The target is a YhcG N-terminal domain-containing protein from the Terrabacteria group.

Target sequence: MAQKPIEHADSQREEKVYSSVRETLEVARGKVERAVNSAMVEAYWEIGRQIVEATGERAEYGKHLVEYLAERLTAEYGKGFDYTNLTNMRKFYRAFPILDTLRQELSWSHYRRLMRIPDREQREFYMNAADEERWTVRQLDHQIATFYRERLLSTRSEKRDAIRAEIQRTEPATPADDFIKDP

Starting minibinder sequence: MDFEILKEDLRDYLYGIMPKDEARKRVERLERGGMEEFIRAFLKKYGYPESSLPTFLRAWDEIAEELA

Co-folded model of the target and the binder:
């Protein structure tokens, strides 16, 4: 074969191989990220389950148990297992009591936003939308905040106070214009 | 938005359920090299704009203090 035709075909083949190899690496890196994320979410769900099951109907014991766990686990694992985060794990389990319904592409940060949606059907709607559309955490924040802001803007002023109170009880993602943004 | 929430996002991405000693070693290693690249990957994954980098650099410093 002539040197020039072999060199051209080889160069295009080399670029195809490089692109294919790079795609393989990106797929593998993505798998690792999802596996770590999945493990974290599953662990937080299980911790929440254990707290709920141990508490039963005993609300005062439930508070004591979380305080006890927070003290011990903060010493061993740090601030990620303080009282607030353990309470979030409990709330997470109550919001999503069936592990198999969780979406593997969603992170703990997604679930921290989703579990604050009080209506179960709306919570499931946003979970499915975030998974199907591959929303980032910020995109999820924006969608939730836009929904509540649109309700507020579309309501006559007499009803606005009730909606604002509902929003204040819910810790939805804040739109970009409500966030503290550094330059 | 609440700085504490942004810090929680970075903390979760950085070490999640990792034991404190391992988290501290990871932070120290990244501070020796690759910290900004790591934070930029976080920004892209979470959808934060590049302009938020200074905020997350501040959050990083607070997280490092928590682990020290």
């Amino acid at each position: 074969m002539a040197q020039k035709p072999i060199e051209h075909a080889d160069s295009q083949r080399e670029e195809k191989v490089y692109s294919s190899v790079r795609e393989t690496l990106e797929v593998a890196r993505g798998k690792v990220e999802r596996a770590v994320n999945s493990a974290m979410v599953e662990a937080y769900w299980e911790i929440g389950r254990q707290i709920v099951e141990a508490t039963g109907e005993r609300a005062e014991y439930g508070k004591h148990l979380v305080e006890y766990l927070a003290e011990r686990l903060t010493a061993e694992y740090g601030k990620g297992f303080d009282y607030t985060n353990l309470t979030n794990m409990r709330k997470f389990y109550r919001a999503f009591p069936i592990l198999d319904t969780l979406r593997q592409e969603l992170s703990w940060s997604h679930y921290r936003r989703l579990m604050r949606i009080p209506d179960r059907e709306q919570r499931e709607f946003y979970m499915n939308a975030a998974d199907e559309e591959r929303w980032t955490v910020r995109q999820l924040d924006h969608q939730i905040a836009t929904f509540y802001r649109e309700r507020l803007l579309s309501t006559r002023s007499e009803k606005r106070d009730a909606i604002r109170a509902e929003i204040q009880r819910t810790e939805p993602a804040t739109p970009a214009d409500d966030f503290i943004k550094d330059p | 938005m609440d700085f504490e929430i942004l810090k929680e996002d970075l903390r979760d991405y950085l070490y999640g359920i990792m034991p404190k000693d391992e988290a501290r070693k990871r932070v120290e290693r990244l501070e020796r090299g690759g910290m900004e690249e790591f934070i930029r990957a976080f920004l892209k994954k979470y959808g934060y704009p590049e302009s938020s980098l200074p905020t997350f650099l501040r959050a990083w410093d607070e997280i490092a203090e928590e682990l020290a």

All structures and binding outcomes here were predicted from computer models of the interface, not measured.

## Variant 1

Replacing binder Ile17 with Met and Leu53 with Phe strengthened the predicted interaction, and this variant became the baseline. Ile17, in a loop, had rested against target Met40, Tyr44 and Phe81, whereas Met17 lay against Ala39, Met40, Ala43 and Phe81. Binder Tyr48 also gained contact with target Arg138. Position 53, in helix 4, had no stable target contact before or after. The longer, flexible Met may have suited the hydrophobic patch, but neither replacement was tested alone.

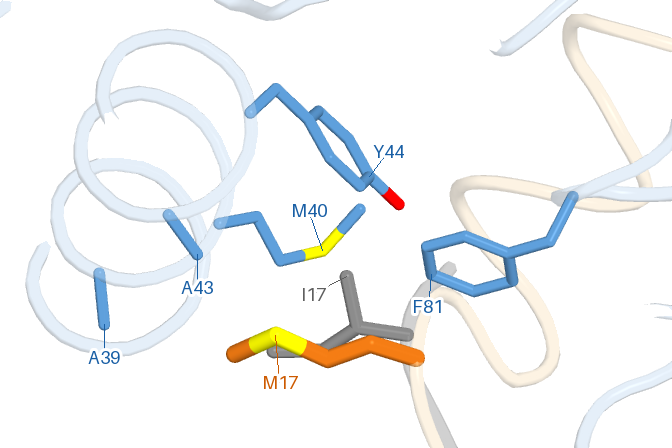
Binder Ile17 to Met beside target Ala39, Met40, Ala43, Tyr44 and Phe81, with the old side chain gray, the new one orange and target residues blue. These views use one predicted model apiece and draw its polar contacts as dashes; the text counts only contacts that most of the models share.

## Variant 2

Versus the baseline, Arg11 to His with Tyr13 to Arg, both in helix 1, was predicted to bind worse. Arg11 had leaned on target Lys79, while His11 only grazed Gly80. Arg13 formed a salt bridge with target Glu33, which Tyr13 had hardly reached, but binder Lys7 now sat near target Lys79. Lost packing and like-charge repulsion may have outweighed the new bridge.

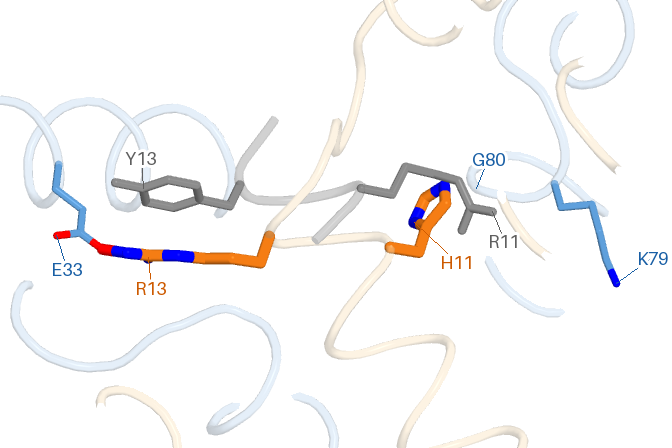
Arg11 to His and Tyr13 to Arg, with target Glu33, Lys79 and Gly80.

## Variant 3

Judged against the baseline, Lys45 to Met diminished predicted binding. Both side chains, in helix 3, only brushed target Glu33 and Thr136, so the contacts explained little. Losing the positive charge near Glu33 was a plausible cause.

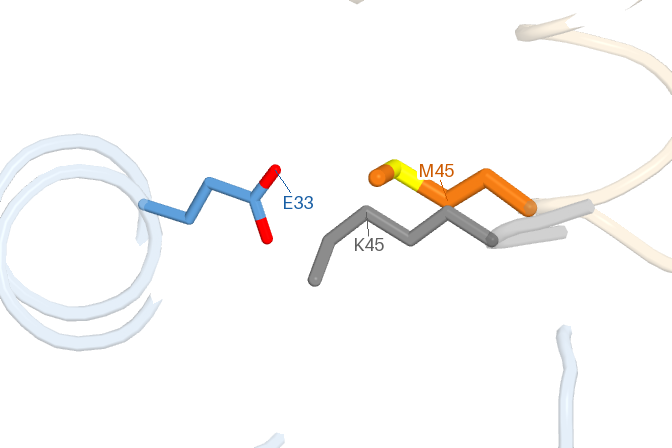
Lys45 to Met, with target Glu33.

## Variant 4

The variant combining Glu8 to Ile and Asp9 to His was expected to bind far less tightly than the baseline. In helix 1, Glu8 had only skimmed target Asn85 and Arg112, but Asp9 had hydrogen-bonded to target Ser109 and formed salt bridges with Arg112 and Arg113. The variant could not be placed reliably, perhaps because it lacked both acids facing this basic patch.

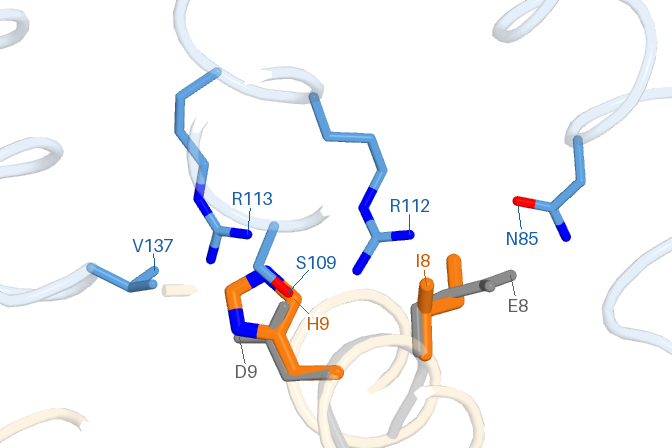
Glu8 to Ile and Asp9 to His, overlaid on the earlier pose, with target Asn85, Ser109, Arg112 and Arg113.

## Variant 5

Modeled next were Glu8 to Pro and Asp9 to Arg, which appeared to impair binding severely. Again no dependable binding position emerged. Arg9 would likely repel the target arginines that Asp9 had paired with, and proline could disrupt helix 1.

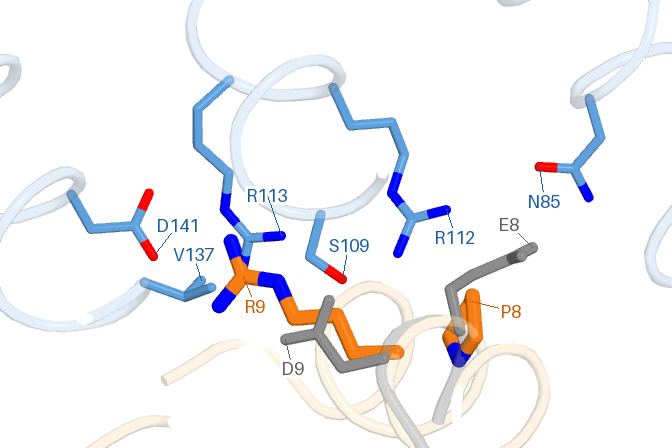
Glu8 to Pro and Asp9 to Arg, overlaid on the earlier pose, with target Asn85, Ser109, Arg112 and Arg113.

## Variant 6

The Gly16 to Pro variant was predicted to bind more avidly than the baseline, and took its place. The loop glycine had made only glancing contact with target Met40, Tyr44 and Phe81, whereas proline settled against Met40. Its ring probably added nonpolar surface while restraining the loop.

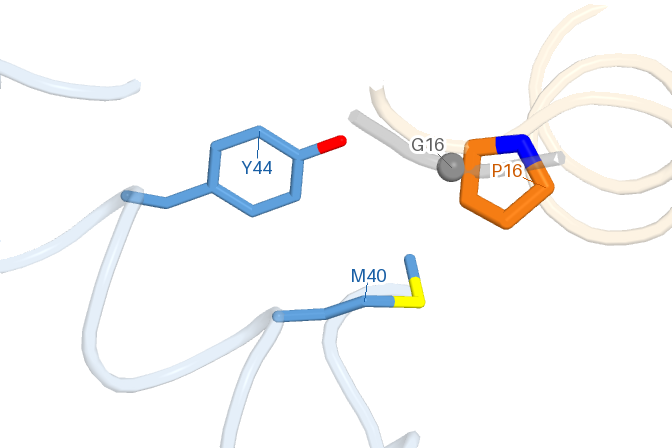
Gly16 to Pro, with target Met40 and Tyr44.

## Variant 7

Once Met1 to Leu was introduced, the predicted interaction stayed about the same. Leu1 kept the N-terminal contact with target Asp141, added packing against Phe179 and made backbone hydrogen bonds to Phe179 and Lys181. Binder Tyr46 lost its backbone bond to target Val137, possibly offsetting those gains. The baseline kept Met1.

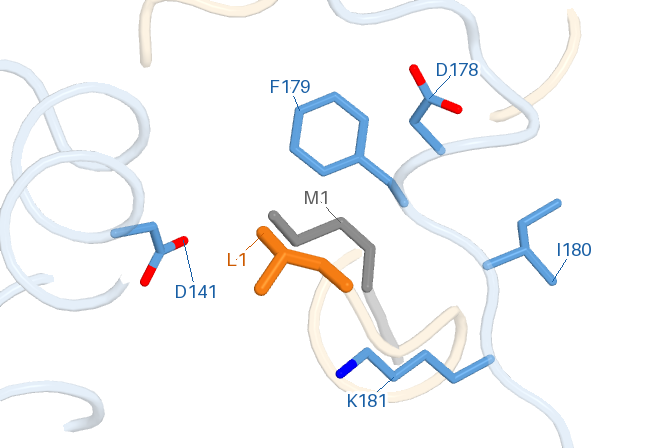
Met1 to Leu, with target Asp141, Phe179 and Lys181.

## Variant 8

Compared with the baseline, Leu6 to Ala with Asp9 to Gly bound far worse in the model. Shortening position 6 in helix 1 left little of its contact with target Ile180. Gly9 lost the bridges to target Arg112 and Arg113 and the hydrogen bond to Ser109. Binder Met17 also left target Ala43, and binder Tyr46 lost its backbone bonds to target Thr136 and Val137, suggesting a wider loosening.

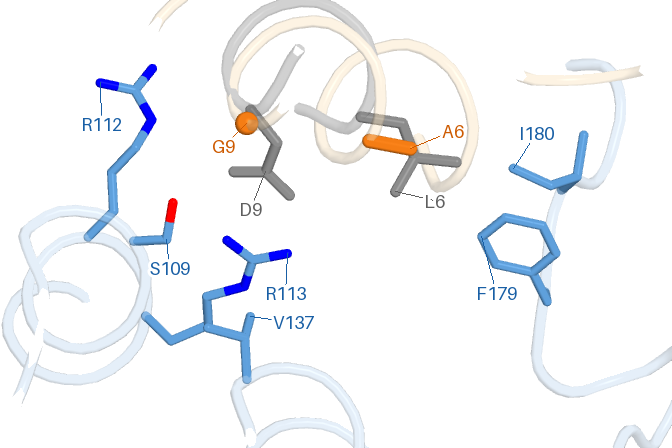
Leu6 to Ala and Asp9 to Gly, with target Ser109, Arg112, Arg113 and Ile180.

## Variant 9

Judged against the baseline, Met1 to Leu with Ser51 to Glu brought no appreciable change in predicted binding, and neither was kept. Leu1 lay against target Asp141 as Met1 had, without the extra backbone bonds of variant 7. Position 51, in helix 4, made no lasting target contact as either residue.

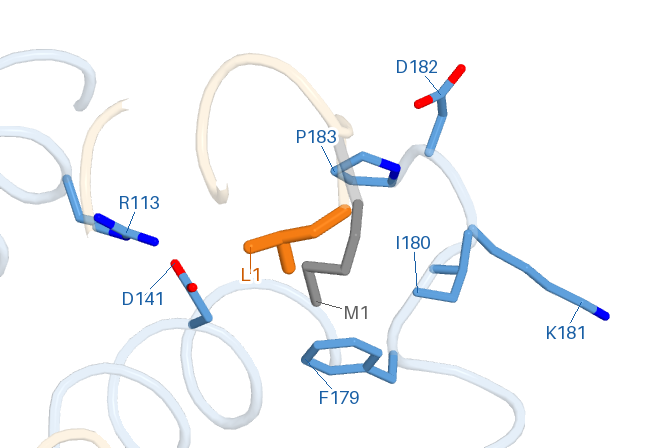
Met1 to Leu, with target Asp141 and Phe179 through Pro183.

## Variant 10

The Asp9 to Asn variant was expected to bind much less tightly than the baseline. Asn9 still hydrogen-bonded to target Ser109 and also to Arg112, but the salt bridges disappeared, as did the hydrogen bond from binder Tyr48 to target Arg113. Because Asn is close to Asp in size and shape, this single replacement pointed to negative charge as the property that mattered.

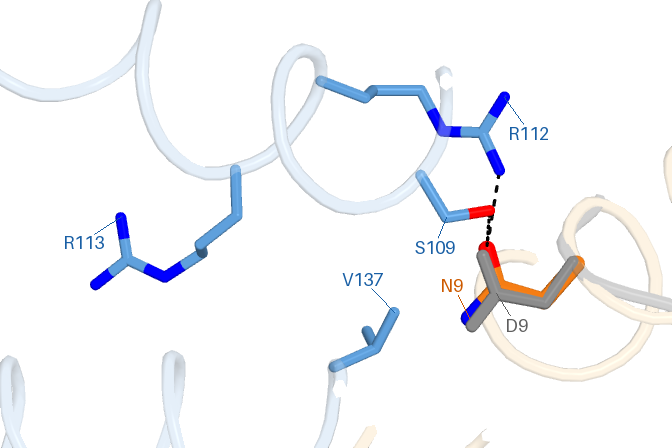
Asp9 to Asn, with target Ser109, Arg112 and Arg113.

## Variant 11

Phe3 to Leu and Pro19 to Leu were modeled together and appeared to impair binding greatly. In helix 1, position 3 lost its contact with target Pro183, while loop position 19 stayed against target Tyr77. Binder Met17, Tyr46 and Tyr48 lost, respectively, packing with target Ala43, a backbone bond to Val137 and a hydrogen bond to Arg113. The missing aromatic ring, a slacker loop or both could have been responsible.

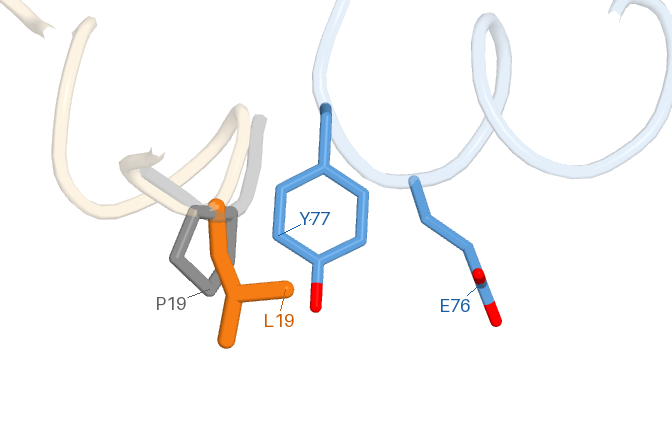
Pro19 to Leu, with target Glu76 and Tyr77.

## Variant 12

The Met17 to Glu variant was predicted to bind far less avidly than the baseline. Met17 had nestled among target Met40, Ala43, Tyr44 and Phe81, whereas Glu17 reached only Val36 and Met40. Binder Lys20 gained contact with target Tyr77, and binder Tyr46 lost its backbone bond to target Val137. A carboxylate is costly to strip of water, which probably made it a poor match for this nonpolar patch.

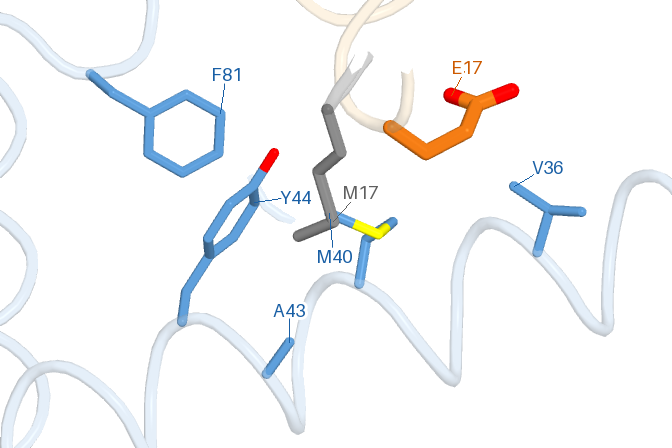
Met17 to Glu, with target Val36, Met40, Ala43, Tyr44 and Phe81.

## Variant 13

Once Met35 to Arg and Tyr46 to Phe were introduced in helix 3, the predicted interaction strengthened, and both joined the baseline. Position 35 had no persistent target contact either way. Phe46 preserved the packing against target Ser109 and Val137 and the backbone bonds to Thr136 and Arg138, though not the one to Val137. Binder Met17 lost contact with target Ala43. The tyrosine hydroxyl seemed dispensable, but these contacts did not explain the gain.

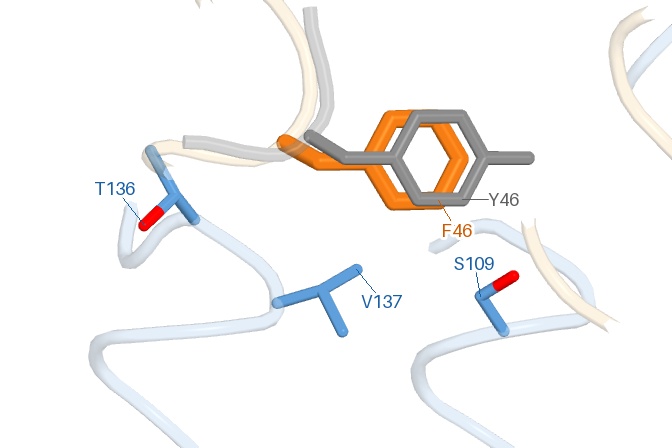
Tyr46 to Phe, with target Ser109, Thr136 and Val137.

## Variant 14

Versus the new baseline, Pro16 to Phe with Thr55 to Val was computed to bind worse. Pro16 had touched target Val36 and Met40, and Phe16 retained only Met40. Position 55, in helix 4, had no regular target contact in either form. Together with variant 6, this suggested that proline's shape and stiffness mattered more than bulk, although Val55 may have contributed.

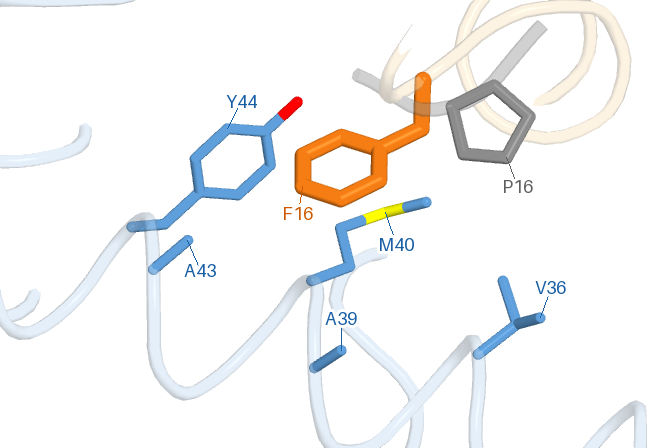
Pro16 to Phe, with target Val36, Ala39, Met40, Ala43 and Tyr44.

## Variant 15

Judged against the baseline, Lys45 to Ala with Glu66 to Lys sharply diminished predicted binding. In this baseline, Lys45 had formed a salt bridge with target Glu33, and Glu66, in helix 4, had rested against target Lys79. Both contacts vanished, the binder shifted, and its Phe46 lost the backbone bond to target Thr136. Losing these charge pairings apparently outweighed any relief from binder Glu8 moving away from target Asp82.

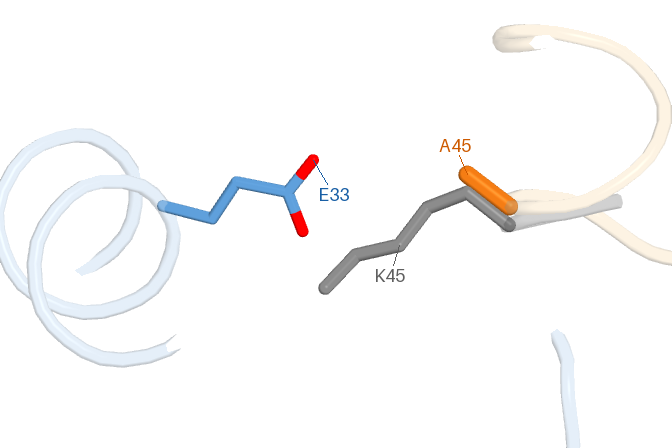
Lys45 to Ala, with target Glu33.

## Variant 16

The variant with Glu8 to Leu and Tyr48 to Leu was expected to bind far less tightly than the baseline. Position 8 traded a hydrogen bond to target Asn85, and closeness to the like-charged Asp82, for packing against Arg112. In its loop, Leu48 stayed against target Arg138 and reached Phe179, but lacked tyrosine's hydrogen bond to Arg113. Binder Pro16 also left target Met40. Nonpolar contact seemingly could not replace the polar bonds.

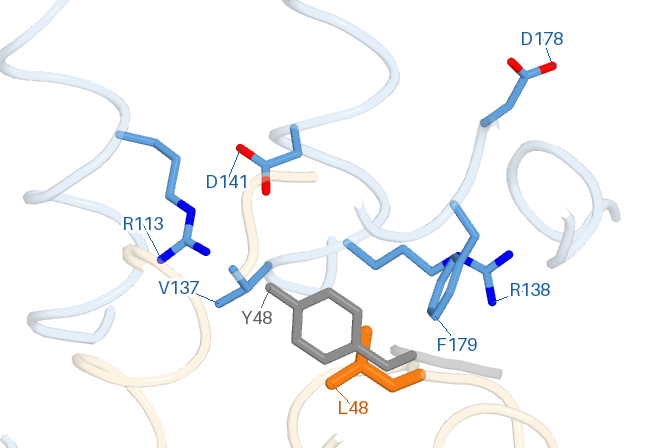
Tyr48 to Leu, with target Arg113, Arg138 and Phe179.

## Variant 17

Modeled here were Asp9 to Arg and Pro49 to Ser, which appeared to impair binding drastically. Asp9 had bridged target Arg112 and Arg113, and binder loop residue Pro49 had lain against target Arg138. No trustworthy arrangement was found for the variant. Charge reversal at position 9 was the likeliest cause, given variant 10, though Ser49 was never tested alone.

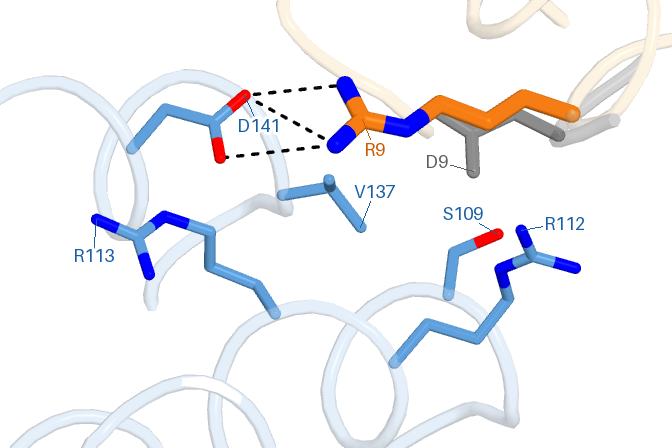
Asp9 to Arg, with target Ser109, Arg112 and Arg113.

## The final design and the target's preferences

Variant 13 was the best overall, with predicted binding far better than that of the starting design. It carried Gly16 to Pro, Ile17 to Met, Met35 to Arg, Tyr46 to Phe and Leu53 to Phe.

Final sequence: MDFEILKEDLRDYLYPMMPKDEARKRVERLERGGREEFIRAFLKKFGYPESSFPTFLRAWDEIAEELA

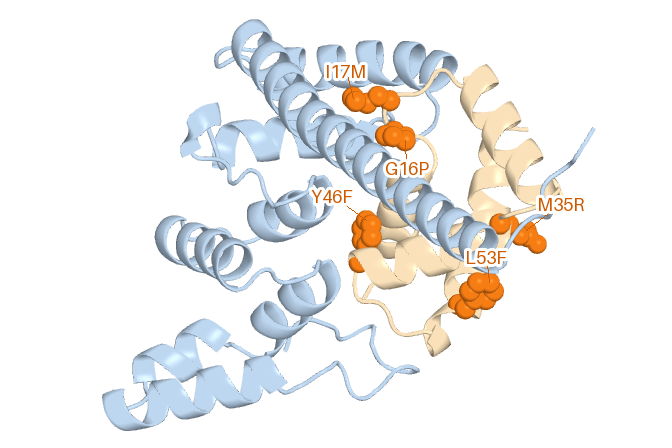
The final complex, with the target pale blue, the binder pale orange and side chains that differ from the start as orange spheres.

The predictions most clearly favored Asp at binder position 9, facing target Ser109, Arg112 and Arg113; every variant without it fared far worse. They also favored a rigid Pro16 and a nonpolar Met17 on the hydrophobic patch around target Met40, and a positive Lys45 near target Glu33.

Evidence from paired replacements was less certain. It supported keeping binder Phe46 against target Val137, Tyr48 bonded to target Arg113, Glu8 bonded to target Asn85, and Arg11 and Glu66 beside target Lys79, along with binder Phe3 and Pro19. Binder Asp12 engaged target Met40, Trp108 and Arg112 but was never varied, while positions 1 and 51 tolerated the replacements tried.

The models disfavored neutral or positive residues at position 9, an acid at position 17 and loss of the charge at position 45. New contacts alone did not reliably improve predicted binding.